Scientist: The target is the SPBc2 prophage-derived glycosyltransferase SunS: MSQAQRATISAIIITKNEEQILPECLASLDWVDEIIVVDSGSTDNTIAIAEAAGAKVHVNAEWPGFGKQKQLAQSYATKDWVLAIDADEVITEELKNSILGVLADPPQNTLFILRRTTWVFGRFLKHSGWYDKIVRLYPRKLTGYNDALVHEKIIEPEGSTKQTLNGDMLHYSYRDLHQYLVKSAFYAKSWADGRQARGKKSSISQGILHALGCFLKMYVLKRGFLDGKQGFLIAVLSAHSTFVKYADLWIRANDSRAAK

The starting nanobody, numbered sequentially along its chain, is: QVQLVESGGGLVQAGGSLRLSCTASGYFDSLLIMAWYRQAPGKERELVAAIGKLGRTNYADSVKGRFTISRDNTKNTVSLQMDSLKPEDTAVYYCNAITFSLRTGLSSSFWGQGTQVTVSS

Folding the sequences together gives this model.
């Protein structure tokens, strides 16, 4: 009795300076038929790591935005299905088995949603608004990413259906508190820049109220209390970031040196 | 905190065979990729072969069909069987291991001290 062949799968990854986290991502993909890496001009060991893992590596240093870079990565893929994965994401054993299960007899016109949980200070969060559902597995010839510069998404063709797979995709977003605070500060500044450009103003009281609202939403409404001490920490740190962006905007309006 | 111990180098005549071995020890949660690199005098270090946690292999074009990489996960050992050796294979061979730590969520790369392989004509 012959064994049925499963549908084939290409993993596509875009990279830039990911030497510390890409190896775990690649190791979780040892079971795929093809790995495509499109690198944006890394200066660390990222390219060498990808090559050692047997990936087909292409360099495109002229950054076209996230959507188009992922479209480019898919253009090099040759297998039946595409698994789109970020360099800081890892496929768990349960998720691998779920993917292989559906590829043994794939449904028609179906896109697959993966659940993503993020590592935060020693714990993967499943609440707090940090447990995402994202389309990441799809037929190569059916669809691909939109043109978005950021917040890119898979185009959902008319008549297609979506199914959520069991098992988690792990996301290693932050190495430590310092990195979190640095990123948080950049986001807060960017937010204030945009508001200032549109002539918006804020108050310190507004910052306090939004920070309290952010904490209550994350910790209570999004059930962050079920994420242990890390759920509390991320709710406090997010509230802090929220306060900071409103405070920054207020400071810009009330310090003639900062108003320029 | 991760040590790589290489063995199996030496002098061999062209057409002969050698088997390199490398064992990883120390603290790590996962051993992701093990590889052999080589560096001949006056040349840059180049990948020879690599093997992933689940057995995915990759070989340099210059060694395909002659070299075979294998891995024993119970002993954390990688081996490189080198057959049909040529004088051009003369180099210092380095073991490389990439480990993962659950505590940090990060990967780290470690290198052996190198073992000389010399192929005489």
């Amino acid at each position: 009795m012959s064994q049925a062949q499963r549908a084939t799968i290409s993993a596509i990854i875009i990279t830039k300076n990911e030497e510390q986290i890409l190896p775990e991502c690649l190791a979780s993909l040892d079971w795929v038929d093809e790995i495509i890496v499109v690198d944006s001009g890394s200066t660390d060991n990222t390219i060498a790591i990808a090559e050692a893992a047997g990936a087909k590596v292409h360099v495109n240093a002229e950054w076209p935005g996230f959507g188009k870079q992922k479209q480019l990565a898919q253009s090099y893929a040759t297998k039946d299905w595409v698994l789109a994965i970020d360099a800081d994401e890892v496929i768990t054993e349960e998720l691998k088995n779920s993917i292989l299960g559906v590829l043994a007899d794939p449904p028609q016109n179906t896109l697959f949603i993966l659940r993503r949980t993020t590592w935060v200070f020693g714990r993967f969060l499943k609440h707090s608004g940090w447990y995402d559902k994202i389309v990441r597995l799809y037929p190569r010839k059916l669809t691909g990413y939109n043109d978005a510069l950021v917040h890119e998404k898979i185009i959902e063709p008319e008549g297609s259906t979506k199914q959520t797979l069991n098992g988690d995709m792990l996301h290693y977003s932050y190495r430590d508190l310092h990195q979190y605070l640095v990123k948080s500060a950049f986001y807060a500044k960017s937010w204030a820049d945009g508001r200032q450009a549109r002539g918006k103003k804020s108050s310190i009281s507004q910052g306090i109220l939004h920070a309290l609202g952010c904490f209550l939403k994350m910790y209570v409404l999004k059930r962050g209390f079920l994420d242990g001490k890390q759920g509390f920490l991320i709710a406090v740190l997010s509230a802090h970031s929220t306060f900071v962006k409103y405070a920054d905007l207020w400071i810009r309006a009330n310090d003639s040196r900062a108003a320029k | 905190q991760v040590q790589l111990v290489e063995s199996g180098g030496g002098l061999v005549q062209a057409g002969g065979s050698l088997r390199l071995s490398c064992t990883a020890s120390g603290y790590f949660d996962s051993l992701l990729i093990m590889a052999w690199y080589r560096q001949a005098p006056g040349k840059e270090r180049e990948l020879v072969a690599a093997i992933g946690k689940l057995g995915r292999t990759n070989y340099a074009d210059s060694v395909k069909g002659r070299f075979t990489i294998s891995r024993d996960n119970t002993k954390n050992t990688v081996s490189l069987q080198m057959d049909s050796l040529k004088p051009e294979d003369t180099a210092v061979y380095y073991c490389n291991a990439i480990t993962f730590s659950l505590r940090t969520g990060l990967s780290s790369s470690f290198w052996g001290q190198g073992t000389q392989v010399t192929v005489s004509s």

Colleague: Every effect on binding here, like every structure, is computed rather than measured.

Scientist: The first step is L102R, in the nanobody's CDR3. What happens?

Colleague: Computed binding stays about level. L102 only grazes target W119, and arginine finds no steady partner, so little is lost or gained. The starting design remains the template, the best so far, on which the next substitution is made.

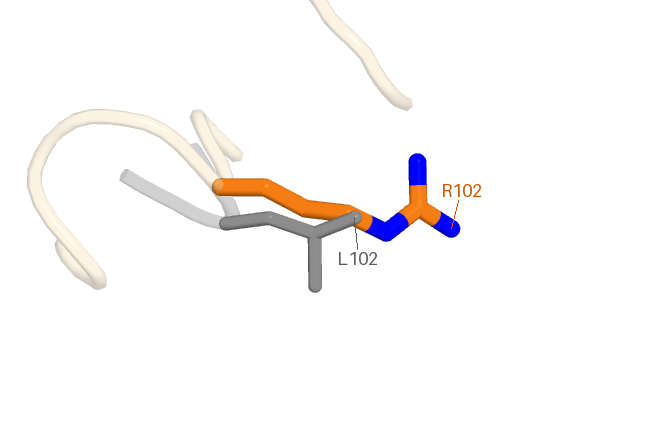
L102R, with the old side chain in gray and the new in orange; target residues, blue in close-ups, are too distant to appear here. Here and below, any dashes link polar atoms that lie close in one sampled model; the discussion ignores those that don't recur across predictions.

Scientist: What about A50Y in CDR2?

Colleague: Computed binding drops sharply. The binder's small A50 rests against target A52, and with tyrosine there is no reliable bound arrangement. The ring probably needs more room than this helix surface allows, so alanine stays.

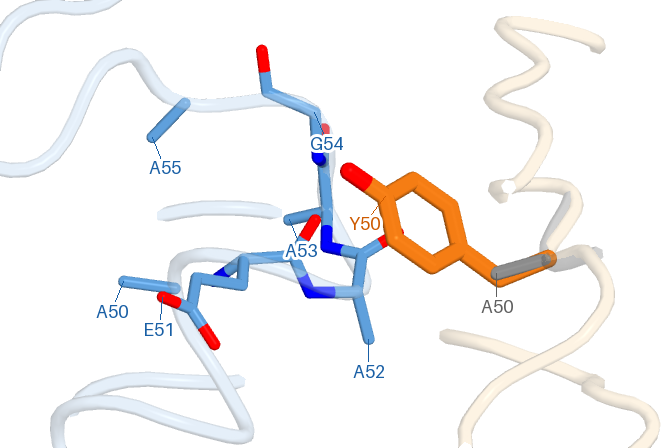
A50Y laid onto the template's pose, with target E51, A52, A53 and G54.

Scientist: And R103F in CDR3?

Colleague: There is no real change, and the template is kept. R103 just brushes target W119, while phenylalanine makes no lasting contact. The position seems to lie at the fringe of the interface.

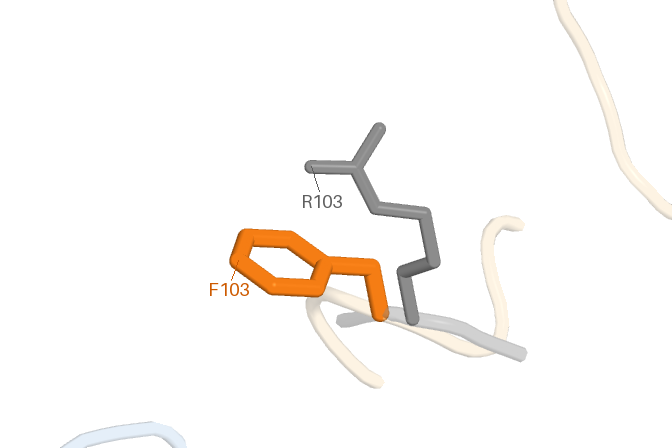
R103F, with no target residue near enough to be drawn.

Scientist: Back in CDR2, what does R56H do?

Colleague: It sends computed binding far down, so it is dropped. R56 lies against target D30 and I35 and hydrogen-bonds to the backbone of target V32. The histidine variant cannot be placed with confidence, perhaps because the shorter side chain cannot reach that backbone.

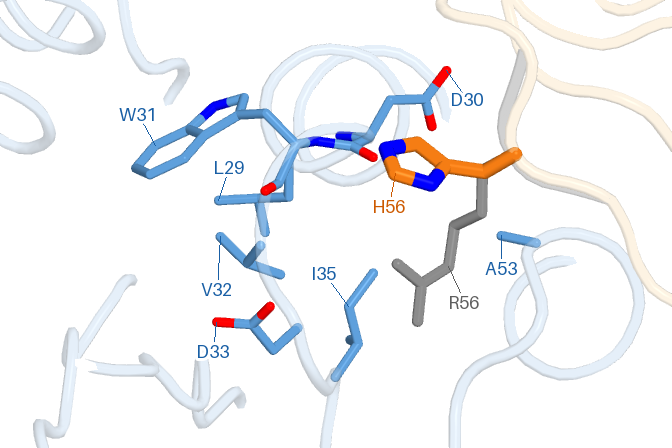
R56H laid onto the template's pose, with target D30, V32, D33 and I35.

Scientist: How about R56Y?

Colleague: Computed binding again falls steeply, and the pose is uncertain. Tyrosine is longer than histidine and can donate a hydrogen bond, but neither rigid ring appears to replace arginine's flexible stem and polar tip. R56 stays.

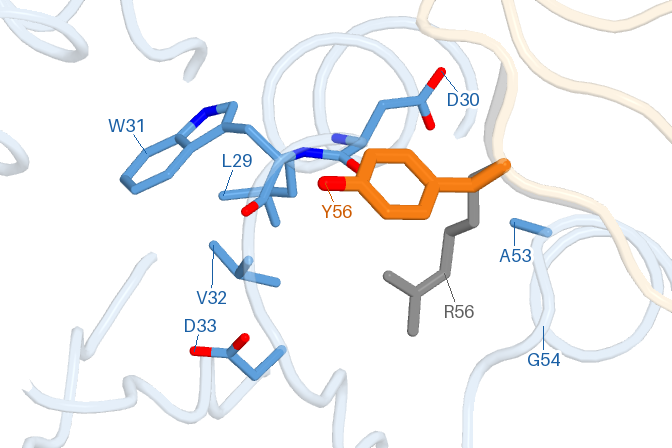
R56Y laid onto the template's pose, with target L29, D30, W31 and V32.

Scientist: What follows from L32Y in CDR1?

Colleague: A large fall in computed binding, so the template stands. L32 sits against P23, E24 and A27 on a target helix. The tyrosine variant has no dependable pose, which suggests that its ring is too bulky for this spot.

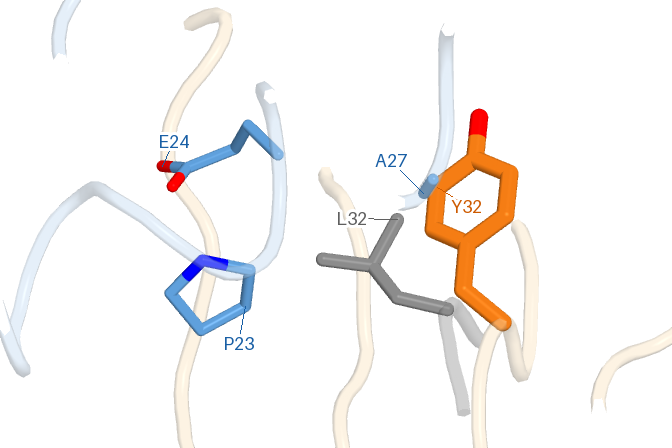
L32Y with target P23, E24 and A27.

Scientist: And S107A in CDR3?

Colleague: Computed binding goes down. S107 touches target P23 and makes two hydrogen bonds to the backbone of target Q20, one from its own backbone and one from its hydroxyl. Alanine lacks the hydroxyl, a plausible cause of the loss, though the variant's placement is uncertain. Serine is kept.

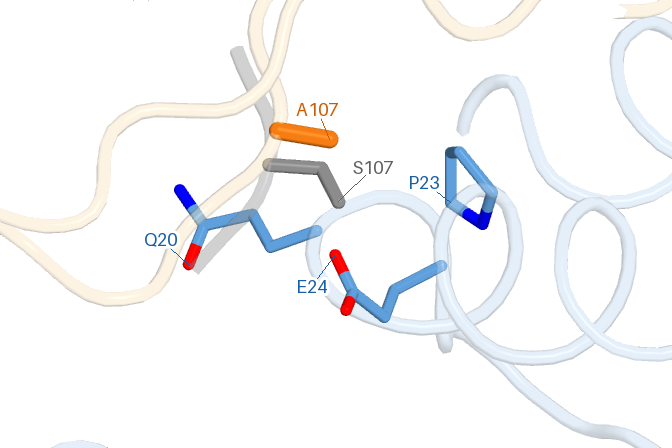
S107A with target Q20, P23 and E24.

Scientist: What does S107N give?

Colleague: Computed binding goes far down, with no trustworthy pose. Asparagine can form hydrogen bonds, but it is larger and holds its polar groups farther out. Together, the two steps suggest that both serine's size and its hydroxyl matter, and it stays.

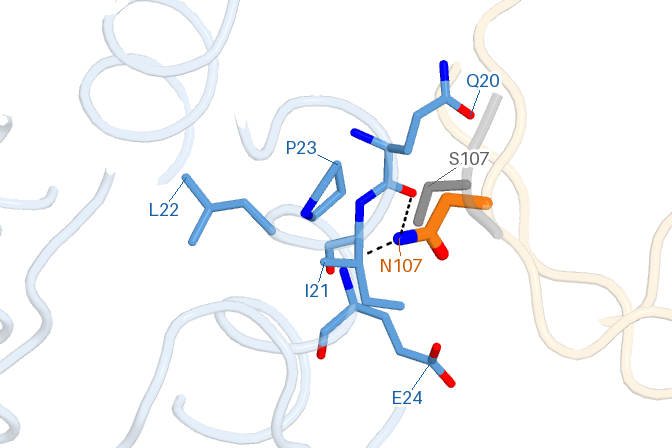
S107N with target Q20, I21, L22, P23 and E24.

Scientist: Returning to CDR1, how does L32T fare?

Colleague: Computed binding goes up, and this becomes the template. Threonine meets the same target residues as leucine, P23, E24 and A27, and the binder's neighboring I33 now rests on P23 too. A smaller side chain may let the loop settle closer to the helix, which would also fit the loss with tyrosine.

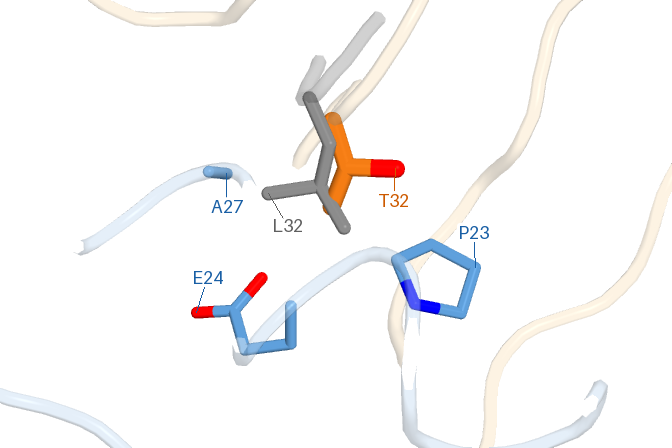
L32T with target P23, E24 and A27.

Scientist: On that template, what about L54R in CDR2?

Colleague: It lowers computed binding, so leucine stays. Arginine keeps the packing and backbone hydrogen bond with target D30 and adds salt bridges to target D30 and E93. Binder R56 also gains a hydrogen bond to the backbone of target L29. However, the new positive charge lies near target K96. That repulsion, or the cost of stripping water from charged groups, may outweigh the added contacts.

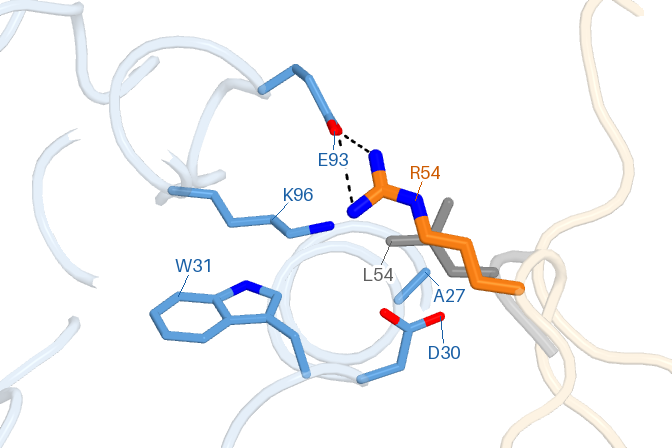
L54R with target D30, E93 and K96.

Scientist: And F100Y in CDR3?

Colleague: Computed binding goes down a long way. F100 nestles against target I21, E24 and Y172. Tyrosine keeps E24, but loses I21 and trades packing on Y172 for a hydrogen bond, while binder S107 loses its packing against target Q20. The hydroxyl seems to pull the ring from a favorable nonpolar seat, so F100 is retained.

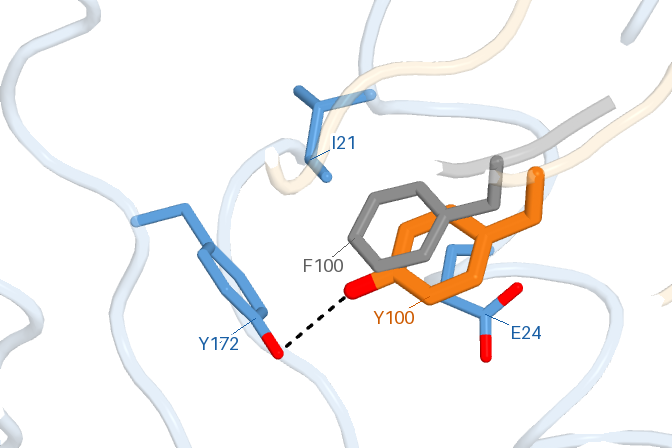
F100Y with target I21, E24 and Y172.

Scientist: What does L102R do now that the template carries T32?

Colleague: This time computed binding rises, and the substitution joins the template. Leucine skims target W119 and Y172, arginine skims only W119, and binder I33 loses its packing on target P23. These contacts don't explain the gain. Still, a substitution that is neutral in one background can rank differently in another.

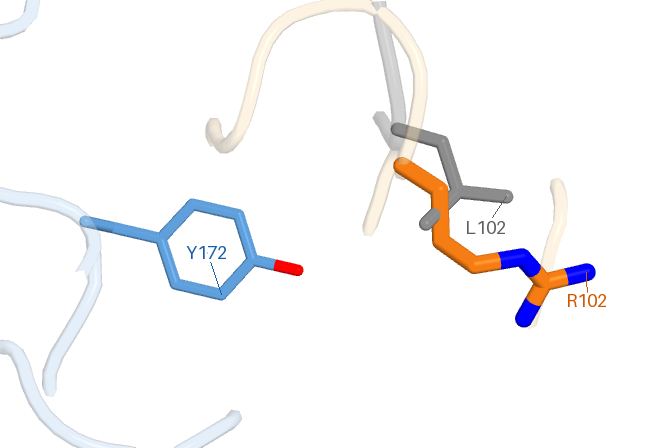
L102R with target Y172.

Scientist: How about I33L in CDR1?

Colleague: Computed binding is essentially unchanged. I33 has only glancing contact with target P23, I49 and A53, whereas leucine sits against target A52 and A53. The firmer contact brings no clear advantage, so the template keeps isoleucine.

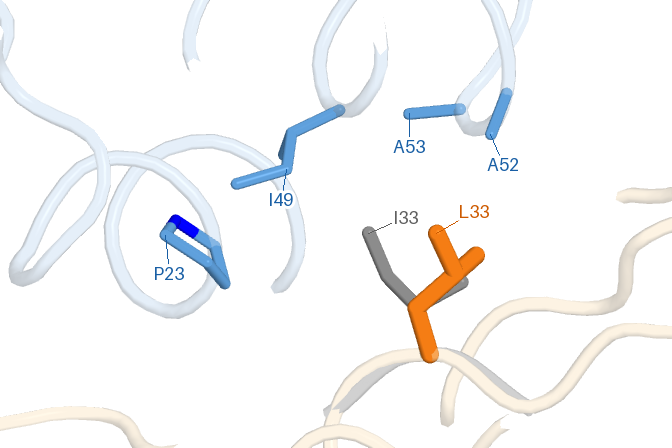
I33L with target P23, I49, A52 and A53.

Scientist: What happens with F100K?

Colleague: Computed binding falls heavily, and phenylalanine stays. Lysine still meets target E24 but gives up I21 and Y172. Elsewhere, binder I98 gains contact with target I49, and binder N58 loses its hydrogen bond to the backbone of target A52. As with tyrosine, lost nonpolar packing is a likely cause, and a positive charge beside E24 does not appear to compensate.

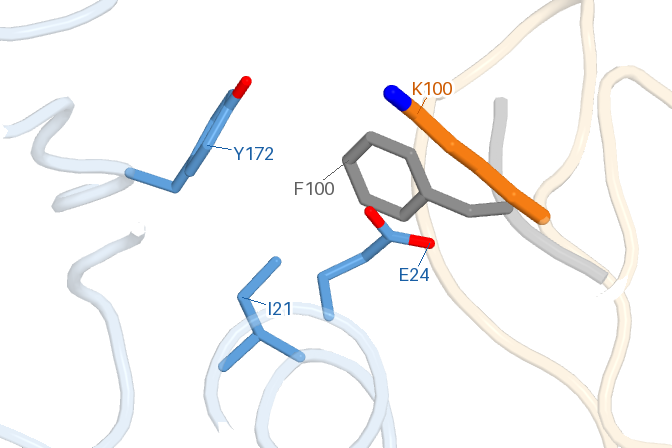
F100K with target I21, E24 and Y172.

Scientist: And G105P, also in CDR3?

Colleague: It raises computed binding and enters the template. Glycine barely reaches target Q20, I21 and Y172, while proline's ring lies against target W119, Y172 and R175. Proline offers nonpolar surface to the aromatic side chains and may also stiffen the loop in a suitable shape.

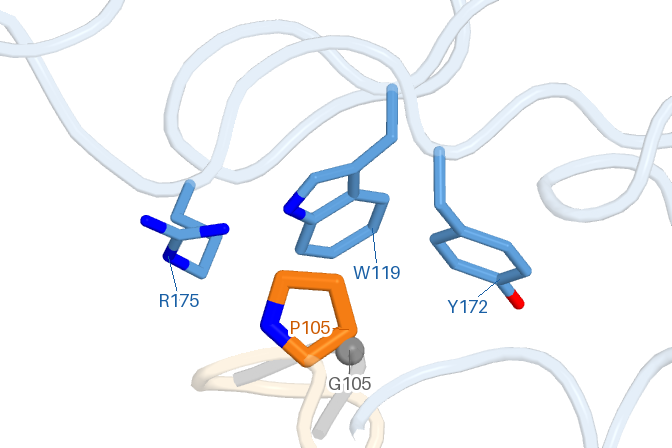
G105P with target W119, Y172 and R175.

Scientist: What does N58Y do in CDR2?

Colleague: Computed binding goes sharply down, leaving the template as it is. N58 hydrogen-bonds to the backbones of target E51 and A52 and rests on target G54. The variant has no convincing pose, probably because a large ring cannot reproduce the compact amide's bonds at the end of this helix.

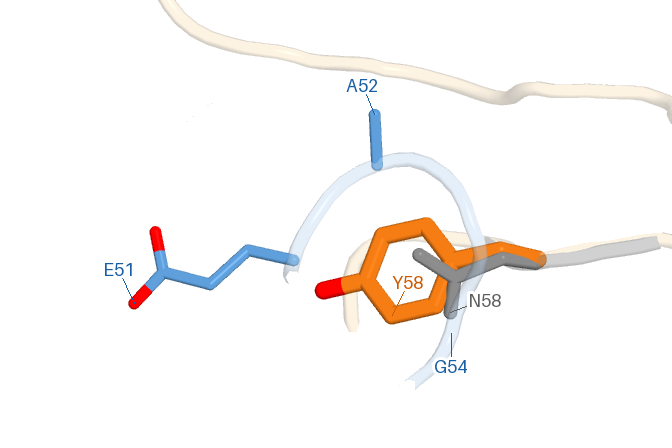
N58Y laid onto the template's pose, with target E51, A52 and G54.

Scientist: Which design comes out best overall?

Colleague: L32T+L102R+G105P, with computed binding far above the start and a confidently predicted interface. Its sequence is: QVQLVESGGGLVQAGGSLRLSCTASGYFDSLTIMAWYRQAPGKERELVAAIGKLGRTNYADSVKGRFTISRDNTKNTVSLQMDSLKPEDTAVYYCNAITFSRRTPLSSSFWGQGTQVTVSS

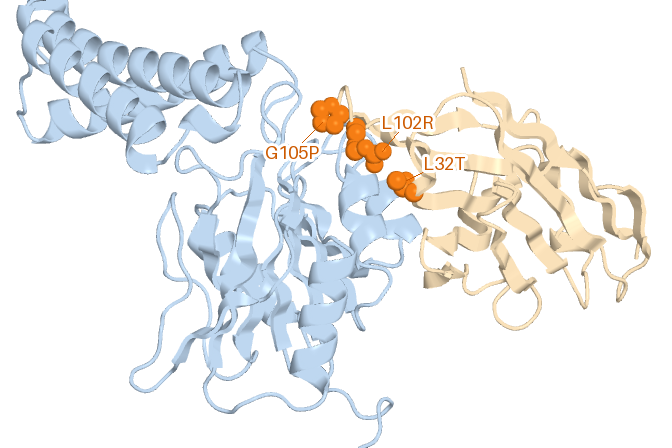
The final complex, with the target pale blue, the binder pale orange and the side chains changed by L32T+L102R+G105P as orange spheres.

Scientist: So what does this target want from a binder?

Colleague: The predictions favor close packing and hydrogen bonds to the target's backbone. In the binder, those bonds call for a long arginine at 56, a compact asparagine at 58 and a small serine at 107, while the backbones of K53 and L54 bond to target D30. For packing, they favor threonine at 32 and alanine at 50 against the target's helices, phenylalanine at 100 against target I21, E24 and Y172, and proline at 105 against target W119, Y172 and R175. Binder L47, I98 and L106 add contacts but are untested, and R102 helps alongside T32 for unclear reasons.

They disfavor aromatic rings at binder positions 32, 50, 56 and 58, a polar or charged tip at 100, alanine or asparagine at 107, and arginine at 54 near target K96, even though it forms salt bridges.